# Reshaping a minibinder for the chaperone NapD

Our target was the chaperone NapD from Ferrimonas: MSQDYQVVSLVVHAKAEKQGQIEQEIAQIAGAEVVTATDDHKLIVTIEGESRQAVLNGIEAVNQTEGVISSALAYHQVDPLETQEPS

Our starting point was this 92-residue minibinder: SRRARELFKGIQIYYALTALLGREELGAEVLARYAALVLGDPRRGRRFVRRFRRARSAEEMEAVLRRFFPDIPARPFRPLFRRIIEARRARQ

The predicted pose of the binder on its target:
Amino acid sequence: MSQDYQVVSLVVHAKAEKQGQIEQEIAQIAGAEVVTATDDHKLIVTIEGESRQAVLNGIEAVNQTEGVISSALAYHQVDPLETQEPS
Amino acid sequence: SRRARELFKGIQIYYALTALLGREELGAEVLARYAALVLGDPRRGRRFVRRFRRARSAEEMEAVLRRFFPDIPARPFRPLFRRIIEARRARQ
Repeated sequence: MSQDYQVVSLVVHAKAEKQGQIEQEIAQIAGAEVVTATDDHKLIVTIEGESRQAVLNGIEAVNQTEGVISSALAYHQVDPLETQEPS
Repeated sequence: SRRARELFKGIQIYYALTALLGREELGAEVLARYAALVLGDPRRGRRFVRRFRRARSAEEMEAVLRRFFPDIPARPFRPLFRRIIEARRARQ
């Protein structure tokens, strides 16, 4: 079982009239959160999970959300932080 | 660790807001929120962000991280720090 915890950040451009619906739908995706939105309808979405597949599933679900004009991966890093516990 | 994960997430969001969307103050506000949560102290969170924003190199960012979060290794943050610095320099 892969234990590679991952966090990705997406910039999601939403149709203005669908933004509220999109936020609600994204909030229901496992590991996903709408962190903030801009006044030109860009959402910062984070997706995190305990496996690569969990995060990929989340990205796909965001991409399939009705009213999303586009999404772009802002940053993607497989998180070695799990293997380097500081204490 | 959970602290390291949350801080990393905050810095990713900061990168997206500032470098990709040009929203410097919103990025700073969001990062301050994450730093405050991890530190348990809003004042220290704001101080972290102030110094983080003034850093002129990835090495300076690493030093700021070590100052405020001595329990969190800086090395895994290095690639993201480089991206932030590169984005700042490209605007000037």

Let's begin with the site, which lay mostly on the target's strands. It offered hydrophobic side chains, including V7, V11, V35, I44 and Y75, alongside the acidic E33, E48, D39 and D40. The binder laid its first helix across this surface, with further contacts from the following loop and helix 5.

Every structure and binding effect you will meet here was computed rather than measured. Each candidate was built on, and compared with, the best design so far, which I'll call the baseline.

## R23D/P73S

In the prediction, the R23D/P73S candidate seemed to bind far less strongly than the baseline. The binder's R23 had rested against target T38 and formed salt bridges with D39 and D40, while binder P73 only grazed target Q84. The candidate could not be placed reliably, so we have no new contacts to inspect. We might suspect repulsion between acids, but this pair alone could not assign the blame. Neither replacement was kept.

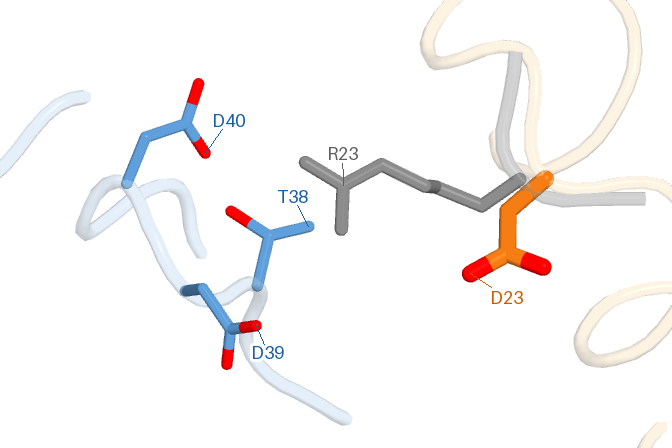
R23D with target T38, D39 and D40, showing the old side chain in gray, the new one in orange and target residues in blue. Here and below, any dashes link polar atoms that lie close in one sampled model; a bond that most other predictions lack is treated as absent in the text.

## I13V

Versus the baseline, the I13V candidate was predicted to be the stronger binder by far. In helix 1, isoleucine had contacted the target's V35, I44 and T46. Valine, one carbon smaller, kept V35 and I44, and the binder's Q12 gained contact with target V7. Perhaps the smaller side chain let the helix settle more comfortably against the strands. This candidate became the baseline.

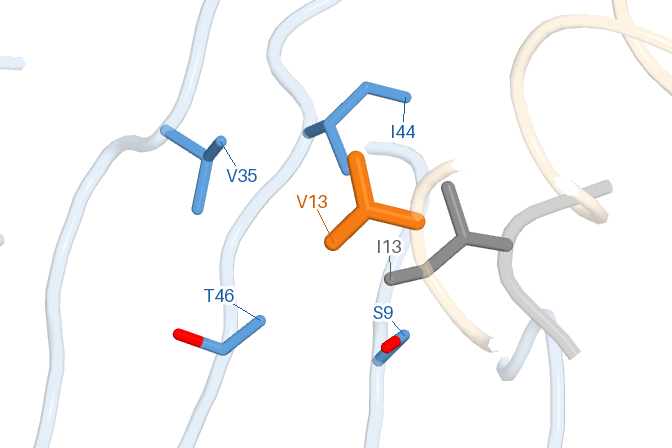
I13V with target S9, V35, I44 and T46.

## L26F

With L26F, the modelled binder appeared to hold the target much less tightly. Leucine in helix 2 had only brushed target T36. Phenylalanine made fuller contact there, while the binder's F8 and Q12 gained packing against target V7 and S9, respectively. Those gains did not explain the result, but they showed that added contact need not help. The baseline stood.

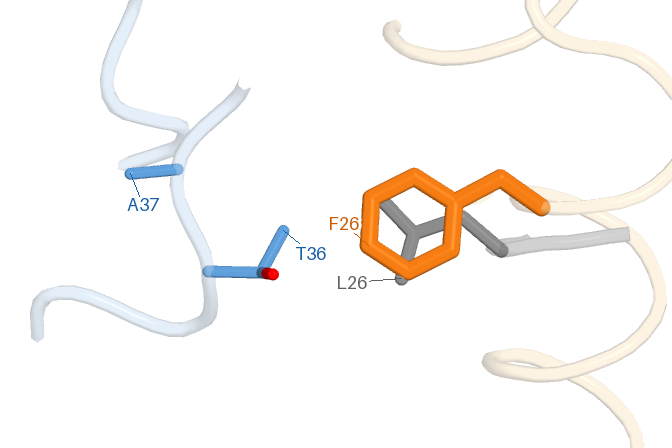
L26F with target T36 and A37.

## R23D/L37R

Carrying R23D/L37R, the binder formed a weaker computed interaction than the baseline did. Its loop lost the contact with target T38 and the salt bridges to D39 and D40. Binder position 37, in helix 2, had no lasting target contact before or after. The lost charge pairing was a plausible cause, though packing also shifted elsewhere. The pair was dropped.

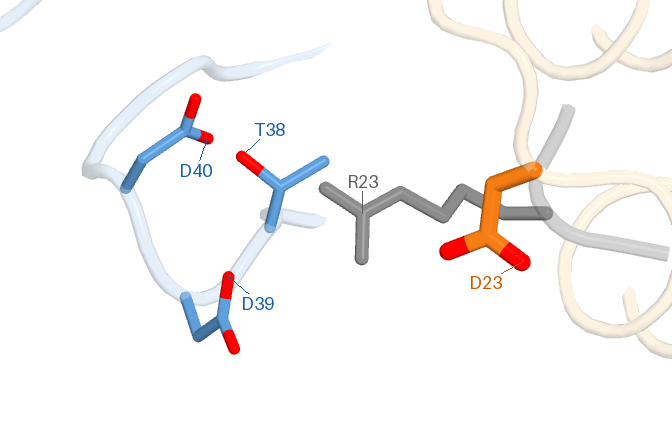
R23D with target T38, D39 and D40.

## K9A

As a result of K9A, a great deal of predicted affinity was lost. This helix 1 lysine had done two jobs: its chain lay against target V7 and T46, and its charge paired with target E33 and E48. Alanine did neither, suggesting that the position needed reach, positive charge or both. Lysine stayed.

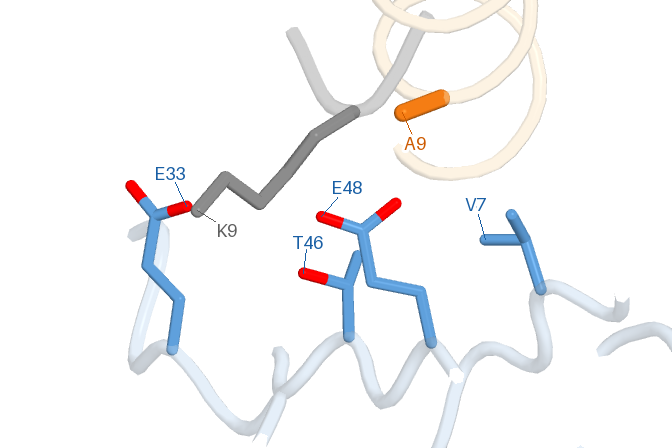
K9A with target V7, E33, T46 and E48.

## A16P

The A16P candidate seemed, as modelled, to bind far less strongly than the baseline. Alanine's light contacts with target V11, I44 and A74 disappeared, and the binder's K9 lost its packing against target V7 and T46. Proline cannot donate a backbone hydrogen bond, so it may have distorted helix 1. It was not kept.

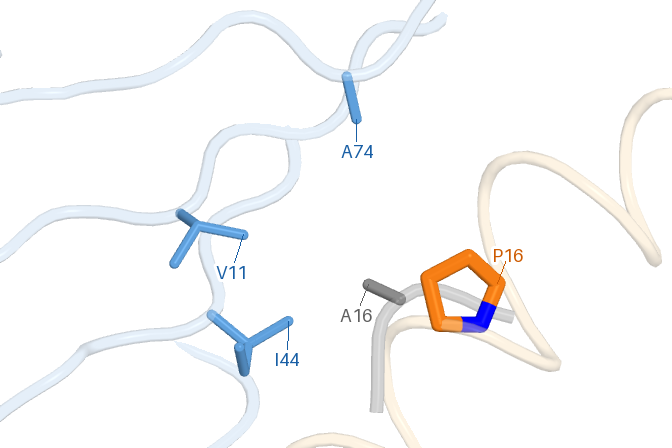
A16P with target V11, I44 and A74.

## R2Y/Y34W

Against the baseline, R2Y/Y34W was predicted to be the weaker binder. Binder position 2, in helix 1, lost a glancing contact with target E48. In helix 2, tryptophan leaned on target V35 just as tyrosine had. These small changes did not reveal which replacement was responsible, and both were set aside.

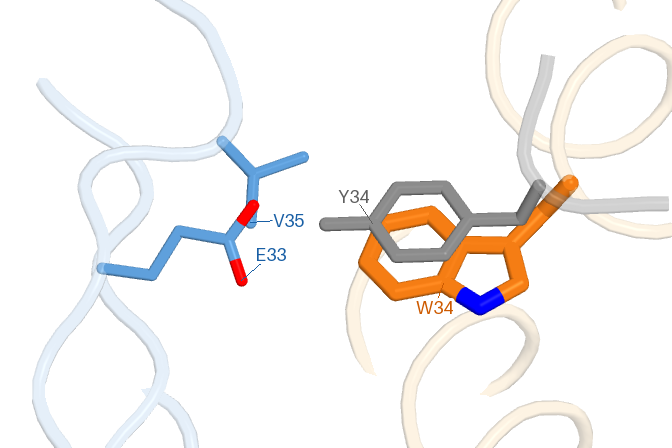
Y34W with target E33 and V35.

## V13A/L20V

With V13A/L20V, the binder was expected to hold the target about as tightly as before. Its A13 kept target V35 but lost I44, and its V20 only skimmed target V11 and A74, where leucine had sat against A74. Elsewhere, binder K9 lost packing while binder Y34 gained a hydrogen bond to target E33. Losses and gains may have balanced. The baseline remained I13V alone.

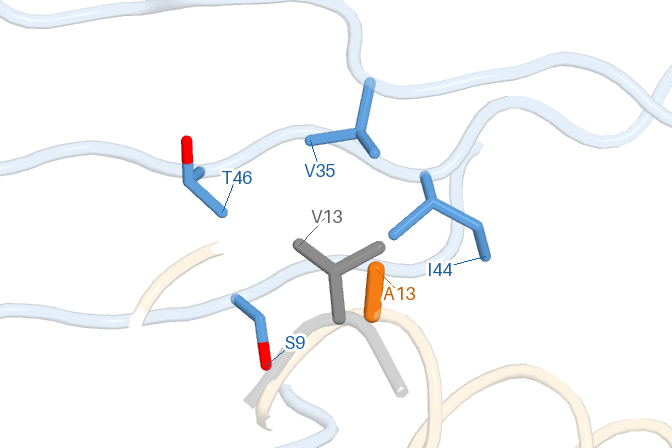
V13A with target S9, V35, I44 and T46.

## L80S

Carrying L80S, the binder had a weaker predicted interaction than the baseline. Leucine in helix 5 had nestled against target Y75 and made a backbone hydrogen bond with it. Serine kept neither contact, so the hydrophobic side chain may have been holding the backbone in position. Leucine was retained.

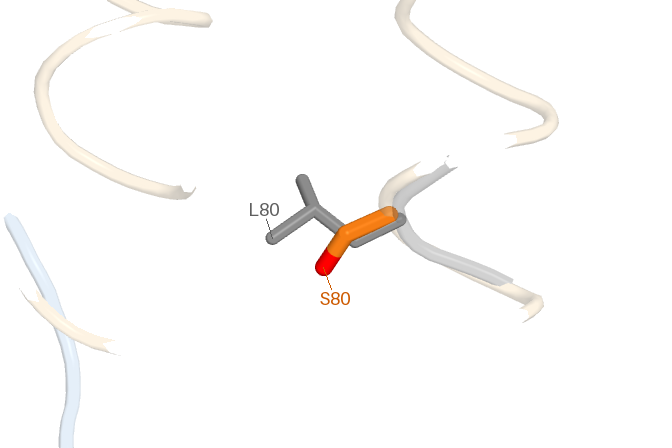
L80S, with the old binder laid onto the new pose and no target residue close enough to be drawn.

## Y15I

Y15I cost the binder predicted affinity. This helix 1 tyrosine had lightly touched target A74 and Y75, whereas isoleucine reached only A74. Notice that the backbone hydrogen bond between binder L80 and target Y75 also vanished. The aromatic ring may have supported that neighbouring contact, and tyrosine stayed.

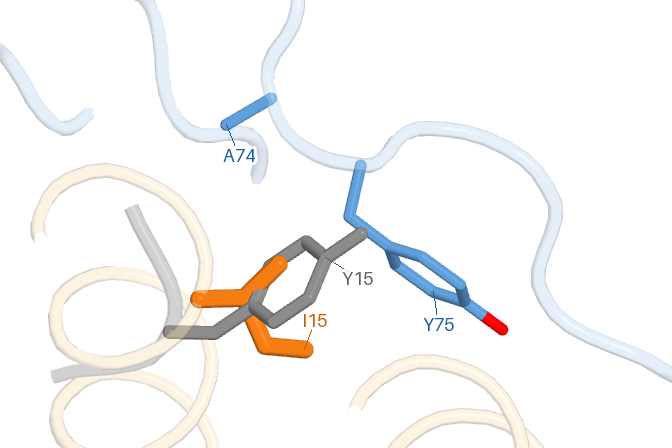
Y15I with target A74 and Y75.

## E6D/K9R

By prediction, the E6D/K9R candidate bound far less strongly than the baseline. The binder's D6 no longer sat near the like charge of target E48. Its R9 kept lysine's packing with target V7 and T46 and its salt bridges to E33 and E48. The contacts therefore left the loss unexplained. Preserving the charges was not enough, and the pair was discarded.

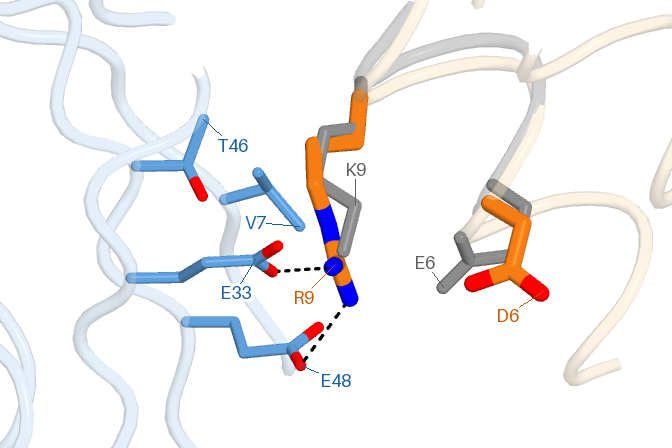
E6D/K9R with target V7, E33, T46 and E48.

## R23D

Versus the baseline, the R23D candidate was computed to be much the weaker binder. Here we had the replacement on its own. The loop again lost target T38, D39 and D40, consistent with swapping an attractive charge for a repulsive one. The milder loss with R23D/L37R suggested that L37R had partly compensated, despite lacking a stable contact. Arginine stayed.

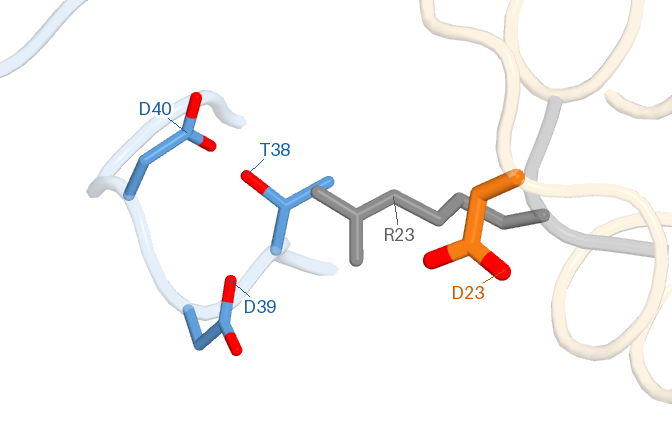
R23D with target T38, D39 and D40.

## Y34W

With Y34W alone, the binder appeared in the model to bind far less tightly. Both rings lay against target V35, so the contacts offered no explanation, although tryptophan's bulk may have fitted poorly. The loss was larger than when R2Y had accompanied it. The baseline was unchanged.

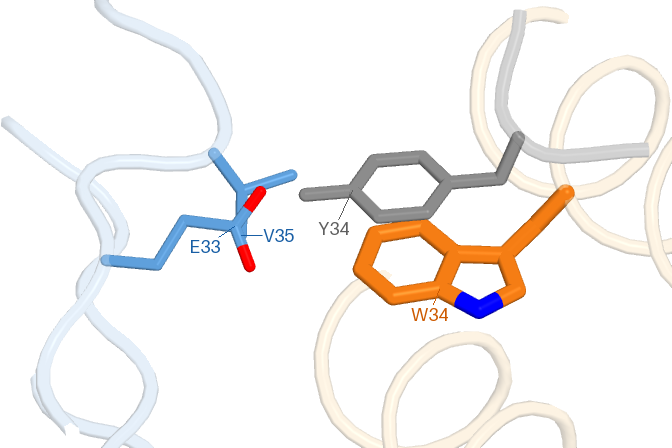
Y34W with target E33 and V35.

## K9W/R83F

Carrying K9W/R83F, the binder formed a far weaker predicted interaction than the baseline. Its K9 had paired with target E33 and E48, and its R83, in helix 5, had rested on target Y75. No trustworthy arrangement of the new complex emerged. Tryptophan cannot form lysine's salt bridges, which fitted the lesson of K9A, but R83F may also have contributed. Neither was carried forward.

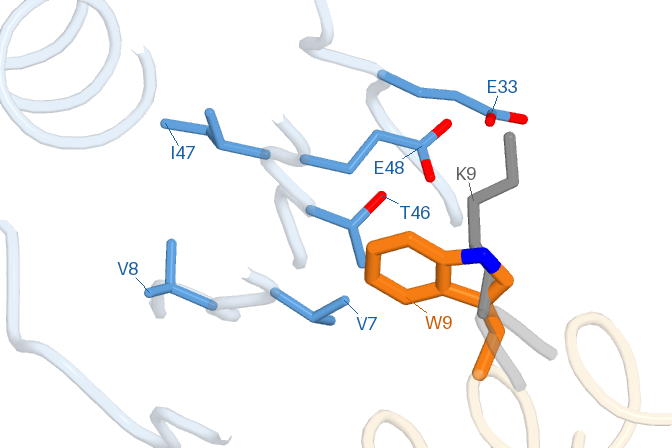
K9W with target V7, V8, E33, T46, I47 and E48.

## L26Y/Y34H

As a result of L26Y/Y34H, computed affinity fell. In helix 2, the new Y26 turned a faint contact with target T36 into packing and a hydrogen bond, while H34 retained only slight contact with target V35. Earlier replacements at each position had fared poorly on their own, so either could have mattered here. Both were left behind.

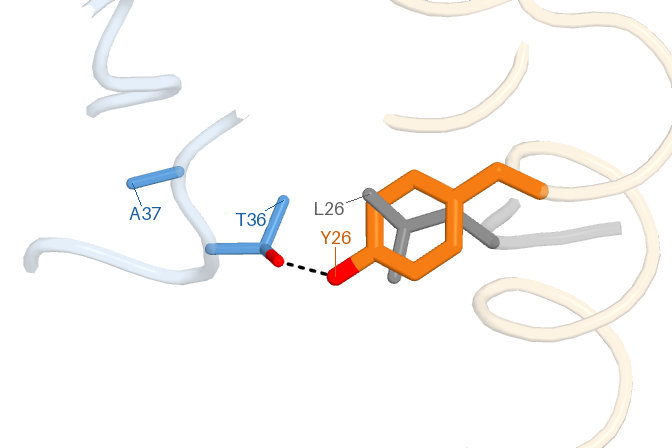
L26Y with target T36 and A37.

## V13L/Y34W

The V13L/Y34W candidate seemed to bind far less strongly than the baseline in the prediction. Binder V13 had contacted target V35 and I44, and binder Y34 had shared V35, but the candidate's placement was too uncertain to interpret. Leucine may have crowded the site, yet Y34W alone had already produced a large loss. The baseline held.

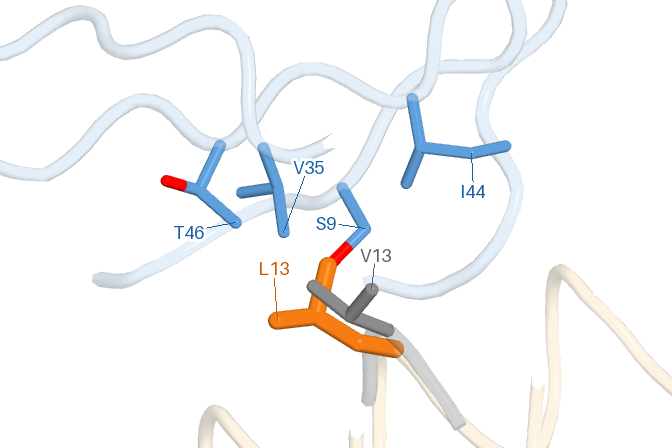
V13L with target S9, V35, I44 and T46.

## F8M

Compared with the baseline, the F8M candidate was predicted to be the stronger binder. Phenylalanine in helix 1 had leaned on target Y75, while methionine reached target V7, Q77 and L81. The binder's K9 and Q12 gained packing with target E48 and S9, respectively, although its R23 lost the salt bridge to target D40. A flexible chain may have followed this surface better than a rigid ring. F8M joined I13V in the baseline.

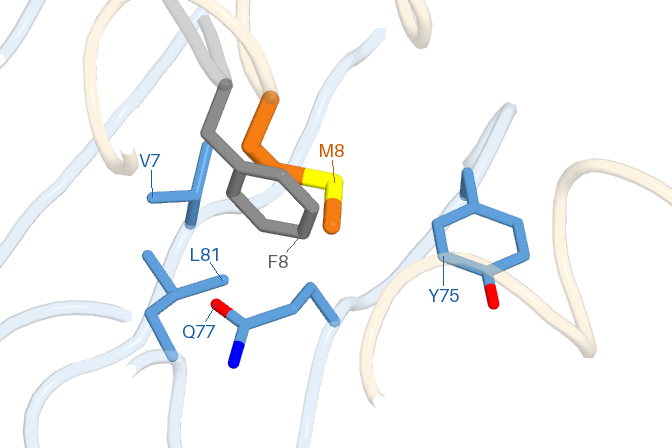
F8M with target V7, Y75, Q77 and L81.

## Q12M/L21V

With Q12M/L21V, the modelled binder appeared to hold the target more tightly. Its M12 gave up glutamine's hydrogen bonds to target V7 and S9 but still lay against V7, V8, S9 and Y75. Its V21 kept leucine's contact with target V11. Along helix 1, Y15 gained packing with target Y75 and L20 with target V11, while binder M8, K9 and A16 each lost some.

A nonpolar side chain may have suited the largely hydrophobic surroundings of position 12, but neither replacement was tested alone. Both entered the baseline.

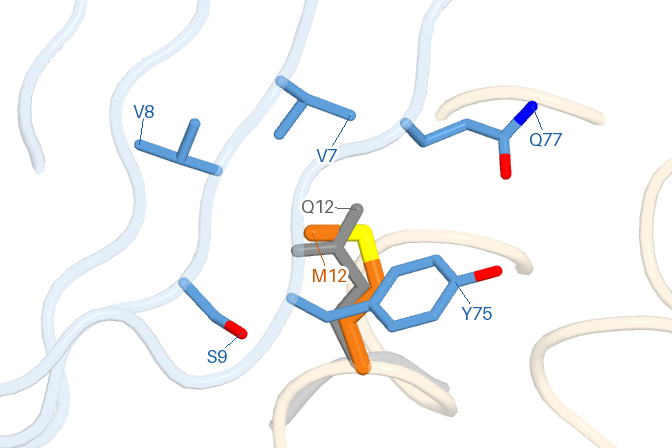
Q12M with target V7, V8, S9, Y75 and Q77.

## R5T

Carrying R5T, the binder formed a predicted interaction that roughly matched the baseline's. Arginine in helix 1 had rested on target Y5, whereas threonine only grazed Y5, V7, E48 and L81. Binder R2 gained a salt bridge to target E48, while binder K9 lost its packing there. These changes may have offset one another, and R5T was not adopted.

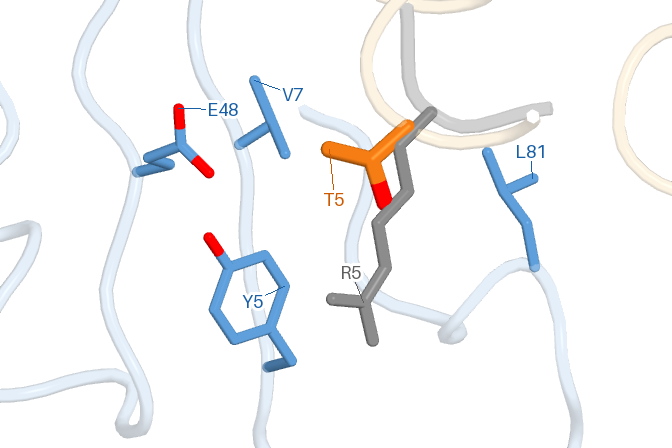
R5T with target Y5, V7, E48 and L81.

## The resulting design: F8M/Q12M/I13V/L21V

The best design overall, predicted to bind far more strongly than the start, was: SRRARELMKGIMVYYALTALVGREELGAEVLARYAALVLGDPRRGRRFVRRFRRARSAEEMEAVLRRFFPDIPARPFRPLFRRIIEARRARQ

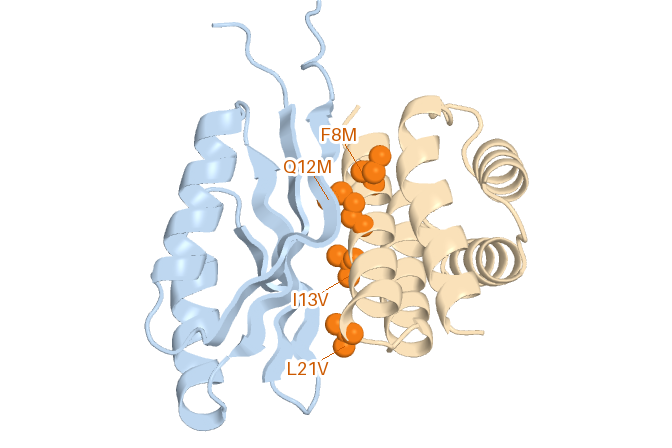
The whole final complex, with the target in pale blue, the binder in pale orange and the side chains of F8M/Q12M/I13V/L21V as orange spheres.

So what did NapD want from a binder? The predictions favored a largely hydrophobic face on helix 1, with side chains sized to fit. In the confidently modelled final interface, the binder's flexible M8 met target Q77, and its compact V13 met target V35 and I44. Its M12 and V21, favored as a pair, covered target V7, V8, S9 and Y75, and target V11, respectively. Binder L17 and L20 filled out that face.

Around it, the predictions favored keeping the binder's tyrosines at 15 and 34 and its leucine at 80, which lay against target Y75. They also favored positive charge opposite the target's acids: lysine at binder position 9, facing target E48, and arginine over aspartate at 23, although R23 was not among the final interface contacts.

They argued against proline at binder position 16, an acid at 23, cutting K9 to alanine or L80 to serine, and adding aromatic bulk at 26 or 34. Extra contacts alone did not guarantee stronger predicted binding, and the largest gain came from trimming a single carbon at position 13.